# Designing an antibody Fv against a bacterial thioredoxin-like protein

How can an antibody grip a surface where greasy side chains lie among charged groups and exposed backbone? It has to cover the former without leaving the latter short of partners. That was the problem posed by this site on a bacterial thioredoxin-like fold domain-containing protein. All structures and outcomes here were computed, and none was measured.

Target sequence: MEIKILGTGCSNCKKLEANTKEAVKELNVDAQIIKVEDIRDIMKYGVMRTPAIVINEKVKMFGKVCTVDEIKKYISDEK

Starting Fv: VH: EVQLVESGGGLVQPGGSLRLSCAASEFTVSDYIMSWVRQAPGKGLEWVSVIGTKGNIEYADSVKGRFTISRDSSKNTLYLQMNSLRAEDTAVYYCARKGLYFYFDYWGQGTLVTVSS VL: DIQMTQPPSPLFASVGDRVTITCRASQSVGEGVAWYQQKPGKAPKLLIYKADSLQSGVPSRFSGSGSETEFTLTISSLQPDDFATYYCQQSWLGKPTFGQGTKVEIK

The two are predicted to dock like this:
């Protein structure tokens, strides 16, 4: 499972990354967390805002610092 | 040069419908996040709707269910279908392109929509 | 929705003045703020993006600063072409929202 955090290193991007690490830990899932910080690469995902979370190449949310519980739901929705 | 040209504005009665068009040149509409932003007379800017490069769409709460954003790649044109128009929809409507970091880097000159009995 | 608050309009200034316009977000928006200039009968023009980055073709007398909730647009030496209305906008969190605008008028 690949989880990508899209954002240019802003404070909200760091918060989303931290919450994602916690969600992965709480679910005890085998996931690789990848930061995507180059704006041109970020825009290729078609997100309309940052930060964003992408799981297995599917955009789950953008423009929000998702809570740990919200991220756990997004991870659980993936096969 | 990048240009955005809005058209289709006019006078319409409350409850009426109107379709705005935005013809783009020097870039492909579907390669960019495109948006409608409006400005009521003497008032500030209000975001209305957006369509993303993957076809995902969002609306302001004030227009949701009444307005429909779309695009036609063959005509390189963005549209706003406005139904059930109200007096508070009276505004200049701008077509705007989102550039790097999701800010509006190019704007059209706007088209005026007046909703009045 | 995130509210963007600008000081009351108008702001009176003279050519050559240092003009500072502030913008406050109701919650943290990181660096996700842009500034636009609008003249009567014209579309807005992007000046500053990502809080402090100057858009190509914009004079260097314009600068931006701030992060999180407090943002500032500065015109270091006001020119006649700079009498206009200025809007801040956030577009990184939630739906895009604009400040109500600050009109810079001749003193």
């Amino acid at each position: 499972m690949e989880i990508k955090i899209l954002g240019t290193g802003c404070s909200n991007c760091k918060k989303l990354e931290a919450n994602t690490k916690e969600a992965v830990k709480e679910l005890n899932v085998d996931a690789q967390i990848i930061k995507v910080e180059d704006i041109r690469d970020i825009m290729k995902y078609g997100v309309m805002r940052t930060p964003a979370i992408v799981i297995n190449e599917k955009v789950k949310m953008f423009g929000k610092v998702c809570t740990v519980d919200e991220i756990k739901k997004y991870i659980s929705d993936e096969k | 040069e990048v240009q955005l040209v809005e058209s289709g504005g006019g006078l319409v009665q409350p409850g009426g419908s109107l379709r705005l068009s935005c013809a783009a040149s020097e870039f492909t509409v579907s390669d960019y996040i495109m948006s409608w932003v409006r400005q009521a007379p003497g008032k500030g800017l209000e975001w209305v709707s957006v369509i993303g490069t993957k076809g995902n769409i969002e609306y302001a709460d004030s227009v949701k269910g009444r307005f429909t954003i779309s695009r036609d790649s063959s005509k390189n044109t963005l549209y706003l279908q406005m139904n059930s128009l109200r007096a508070e929809d009276t505004a200049v409507y701008y077509c705007a392109r989102k550039g790097l970091y999701f800010y509006f880097d190019y704007w059209g000159q706007g088209t005026l929509v007046t909703v009045s009995s | 929705d995130i509210q963007m608050t600008q000081p009351p309009s108008p702001l009176f200034a003279s050519v050559g003045d240092r003009v500072t316009i502030t913008c406050r977000a109701s919650q943290s928006v990181g660096e996700g703020v842009a500034w636009y200039q609008q003249k009567p009968g014209k579309a807005p023009k992007l000046l500053i993006y990502k809080a402090d980055s100057l858009q190509s073709g914009v004079p260097s007398r314009f600068s931006g600063s701030g992060s999180e909730t407090e943002f500032t647009l500065t015109i270091s030496s006001l020119q006649p072409d700079d009498f206009a209305t200025y809007y801040c906008q956030q577009s990184w969190l939630g739906k895009p929202t604009f400040g109500q605008g600050t009109k810079v008028e001749i003193k």

Numbering runs sequentially along each chain. Binder residues carry VH or VL, and all others belong to the target. Each step edited the parent, the best design so far, and was judged against it.

At the start, VH Ile33, Val50 and Glu58 surrounded the loop residue Met48, while CDR-H3 reached the helix bearing Ile39 and Met43. CDR-L3 met Cys10, Arg49 and Gly63.

Step 1. VH K54E was expected to reduce affinity sharply. In CDR-H2, the lysine had rested against Gly46, but the glutamate variant could not be placed reliably. A negative charge may be unwelcome beside this loop's backbone carbonyls.

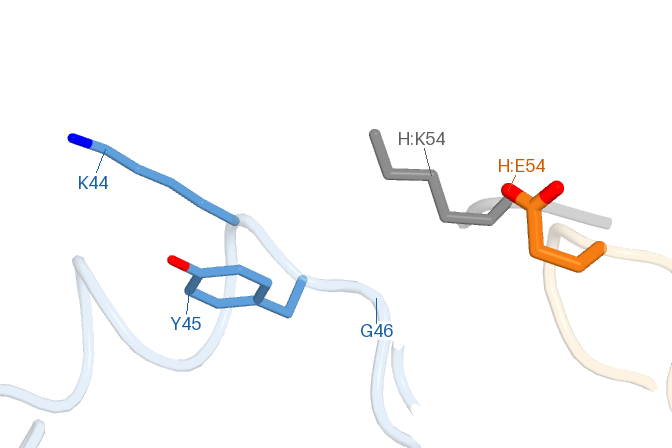
VH K54E beside Lys44, Tyr45 and Gly46, with the old side chain gray, the new one orange and target residues blue. These views use one predicted model apiece and draw its polar contacts as dashes; the text counts only contacts that most of the models share.

Step 2. With VH F102L, a large reduction in affinity was expected. The CDR-H3 ring had contacted Ile39, Met43 and the stretch from Val47 to Thr50. Leucine left the binding mode uncertain, suggesting that a smaller hydrophobe could not replace this broad, flat anchor.

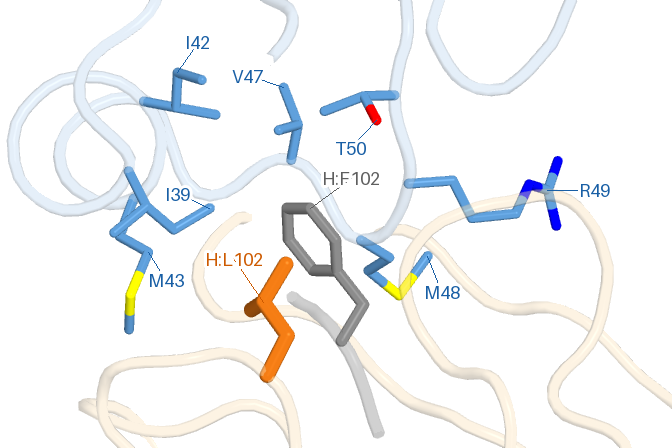
VH F102L among Ile39, Met43 and Val47 through Thr50.

Step 3. VH L100G was expected to reduce affinity. The CDR-H3 leucine had covered Ile39 and Arg40, whereas glycine only grazed Ile39. New contacts elsewhere, including hydrogen bonds from VH Lys54 and Lys98 to target backbone, apparently did not repay the lost packing.

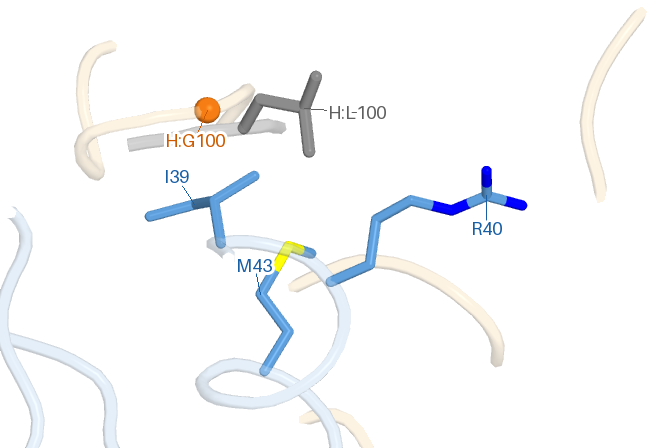
VH L100G near Ile39, Arg40 and Met43.

Step 4. VH G99W was expected to reduce affinity greatly. This CDR-H3 glycine had just brushed Met43, and tryptophan yielded no dependable complex. The indole probably lacked room or distorted the loop.

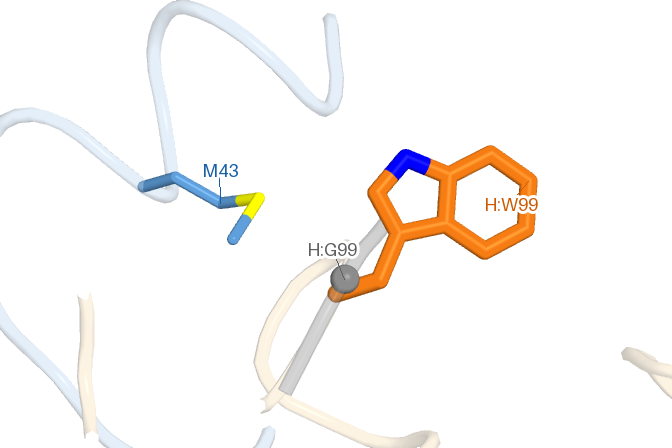
VH G99W near Met43, laid onto the parent's pose.

Step 5. VH K98E was expected to enhance affinity, and the variant became the parent. Both CDR-H3 side chains only skimmed Met48, but VL Ser28 gained a hydrogen bond to Ser11, and VL Trp92 a backbone bond with Thr50. Reversing the charge may have suited nearby Arg49, although no direct salt bridge appeared.

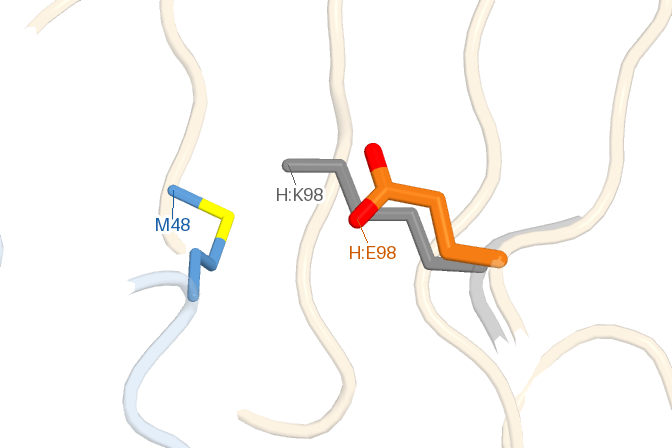
VH K98E beside Met48.

Step 6. Together, VH N56F and VL G94D were expected to enhance affinity, and both were carried forward. In CDR-H2, asparagine had scarcely reached Met48 and Phe62; phenylalanine packed against both, plus Gly46 and Val59. VH Glu58 also gained contact with Phe62. In CDR-L3, aspartate kept glycine's backbone bonds to Arg49 and Gly63. Covering the hydrophobic patch was a plausible cause, but neither edit was tested alone.

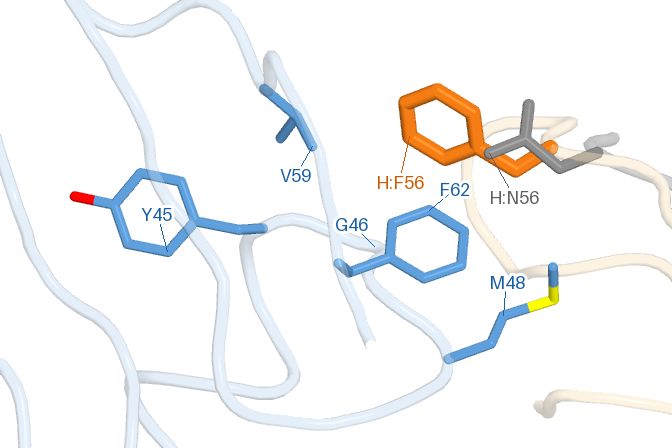
VH N56F among Tyr45, Gly46, Met48, Val59 and Phe62.

Step 7. VH E58W was expected to leave affinity about unchanged, so the parent stayed. Tryptophan kept the CDR-H2 contacts with Met48 and Phe62 but traded a salt bridge to Arg49 for packing. Arg49 instead paired with VH Glu98 and contacted VL Ser91 and Pro96, which may have offset the loss.

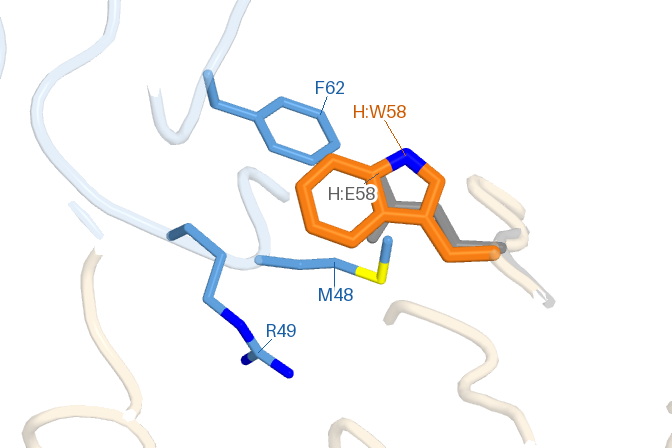
VH E58W beside Met48, Arg49 and Phe62.

Step 8. No real change in affinity was expected from VL S91N, which was not kept. Serine and asparagine alike sat in CDR-L3 at the fringe of Met48 and Arg49, so the swap altered little.

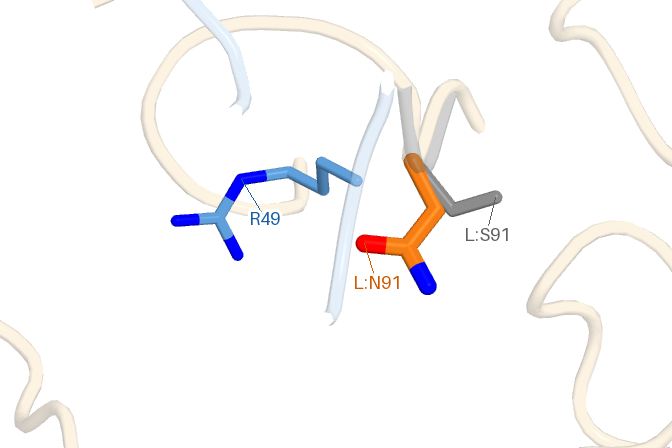
VL S91N near Arg49.

Step 9. VH I33F was expected to reduce affinity substantially. The CDR-H1 isoleucine had packed on Met48, and phenylalanine added Gly46 and Val47. Other contacts shifted: VH Lys54 lost its bond to the Lys44 backbone, VH Leu100 exchanged Arg40 for Ile39, and VH Phe102 lost Thr50. The ring seemed to gain contacts by unseating its neighbors.

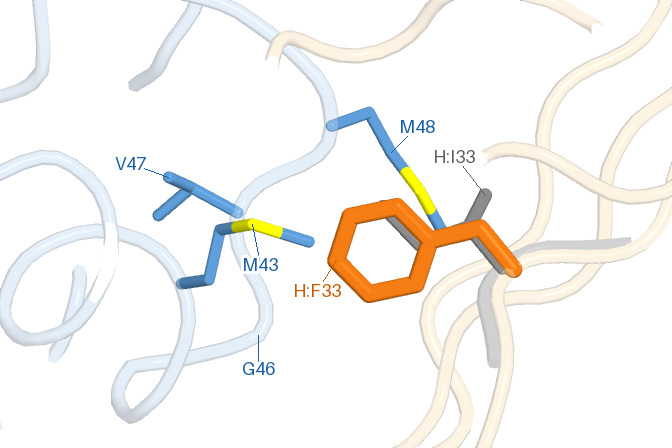
VH I33F beside Met43, Gly46, Val47 and Met48.

Step 10. The pair VH T53W and VH E98F was expected to reduce affinity severely. The CDR-H2 threonine had lightly touched Met43 and Gly46, and the glutamate Met48. With both aromatics present, no reliable arrangement emerged. Crowding or the lost charge could have been responsible.

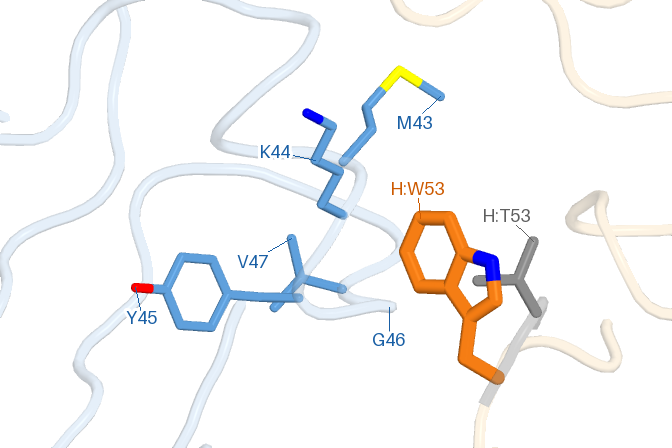
VH T53W near Met43 through Val47, laid onto the parent's pose.

Step 11. For VL L93Q, the expectation was a steep reduction in affinity. The CDR-L3 leucine had lain against Gly63, while glutamine only brushed Asn12, Arg49 and Thr50. VH Phe102 also lost Val47, and VL Ser28 its backbone bond to Asn12. Leucine's nonpolar fit probably helped seat the interface.

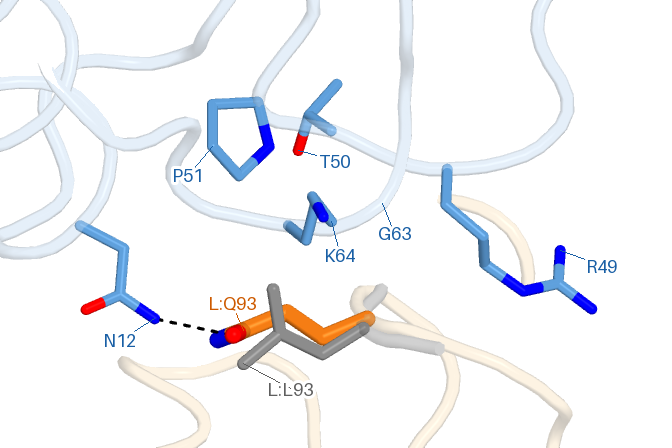
VL L93Q among Asn12, Arg49, Thr50, Pro51, Gly63 and Lys64.

Step 12. Combining VH F56L with VL L93F was expected to reduce affinity. The new VH leucine held Met48 and Phe62 but gave up Gly46 and Val59. The new VL ring left Gly63 for Cys10, Asn12, Thr50 and Pro51. Either lost fit might have outweighed the added contacts.

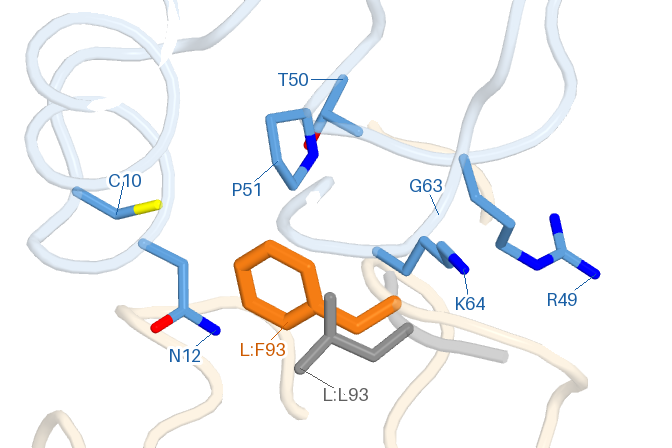
VL L93F among Cys10, Asn12, Thr50, Pro51 and Gly63.

Step 13. VH Y103F was expected to enhance affinity and joined the parent. Neither ring made lasting contact with the target, but VH Tyr101 regained the Thr8 packing seen at the start. Removing the hydroxyl may have adjusted CDR-H3 indirectly, though the contacts did not show how.

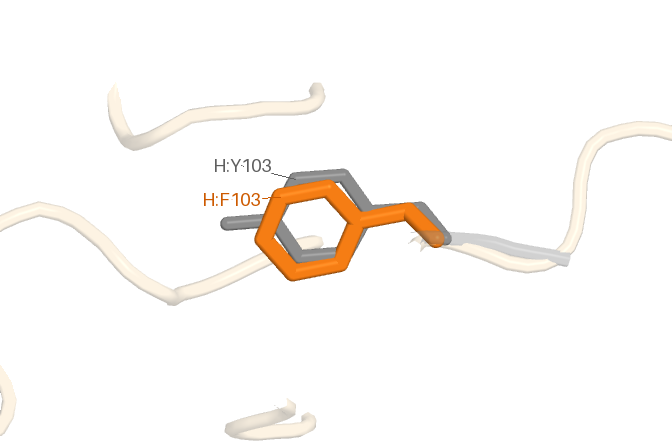
VH Y103F, with no target residue close enough to draw.

Step 14. Reduced affinity was expected when VH G99A accompanied VL P96S. Alanine grazed Met43 as glycine had, while serine lost proline's faint contact with Arg49. VH Leu100 gained Met43, but VH Tyr101 lost Thr8. Either edit could have reshaped its loop, since glycine and proline have unusual backbone preferences.

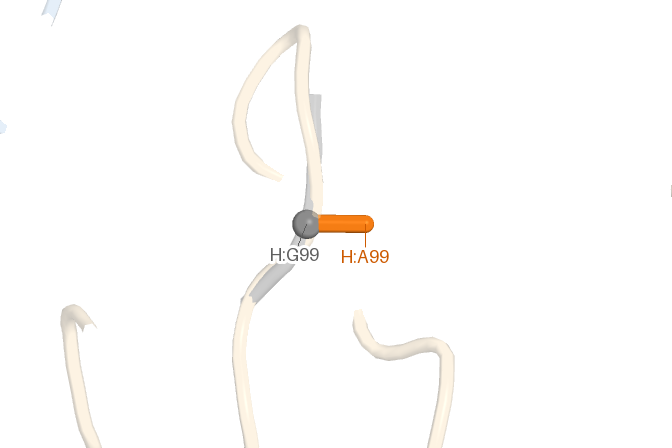
VH G99A, with no target residue near enough to show.

Step 15. VH Y101E was expected to reduce affinity markedly. The CDR-H3 tyrosine had spanned Thr8 and Ile39, whereas glutamate reached only Ile39. A carboxylate was probably a poor substitute for a ring against this hydrophobic side chain.

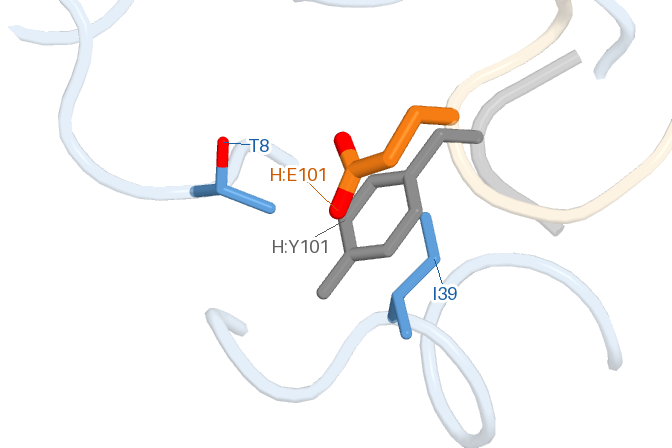
VH Y101E beside Thr8 and Ile39.

Step 16. VH G52V with VH Y101F was expected to reduce affinity heavily. Valine pressed on Met48, which the CDR-H2 glycine had merely skimmed, and VH Phe56 lost Gly46 and Met48. The new phenylalanine kept Ile39 but lost Thr8. Crowding by valine and removal of the hydroxyl were both possible causes.

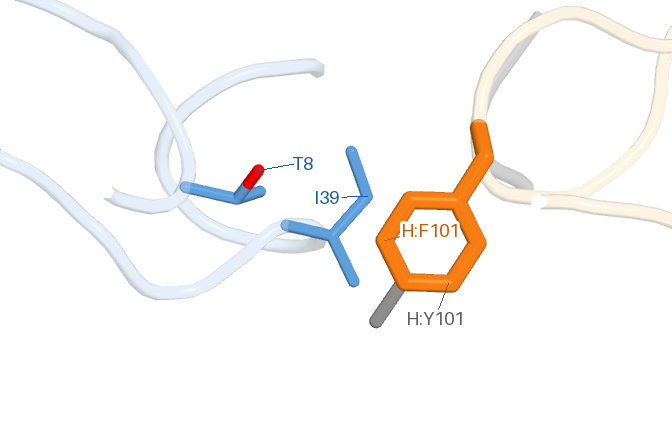
VH Y101F beside Thr8 and Ile39.

The best design came from step 13 and carried VH N56F, K98E and Y103F with VL G94D. Its interface was modelled confidently, and it was expected to enhance affinity greatly over the start.

Final Fv: VH: EVQLVESGGGLVQPGGSLRLSCAASEFTVSDYIMSWVRQAPGKGLEWVSVIGTKGFIEYADSVKGRFTISRDSSKNTLYLQMNSLRAEDTAVYYCAREGLYFFFDYWGQGTLVTVSS VL: DIQMTQPPSPLFASVGDRVTITCRASQSVGEGVAWYQQKPGKAPKLLIYKADSLQSGVPSRFSGSGSETEFTLTISSLQPDDFATYYCQQSWLDKPTFGQGTKVEIK

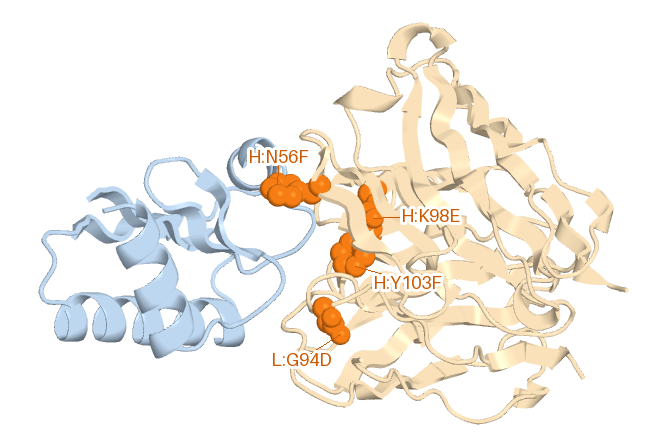
The final complex, with the target pale blue, the binder pale orange and side chains that differ from the start as orange spheres.

The predictions favored a fitted nonpolar cover for the Met48 loop and its neighboring helix. VH Phe102 supplied the broad aromatic anchor, VH Ile33 and Val50 gave compact packing on Met48, and VH Phe56 extended the cover to Val59 and Phe62. VH Leu100 lay against Arg40, VH Tyr101 spanned Thr8 and Ile39, and VL Leu93 fitted over Gly63.

Among polar positions, they favored lysine at VH 54, bonded to the Lys44 backbone, and glutamate over lysine at VH 98. VH Glu58 paired with Arg49, though tryptophan served about as well. VL Ser28 and Glu68 bonded to Ser11, and VL Asp94 met Gly63 backbone to backbone. Away from the target, phenylalanine was preferred to tyrosine at VH 103.

The predictions disfavored acids at VH 54 and 101, smaller residues at VH 100 and 102, glutamine at VL 93, and large rings at VH 33 and 99. Added bulk at VH 52 and 53 was also suspect, though tested only in paired edits. Extra contacts were best avoided when they cost the existing fit.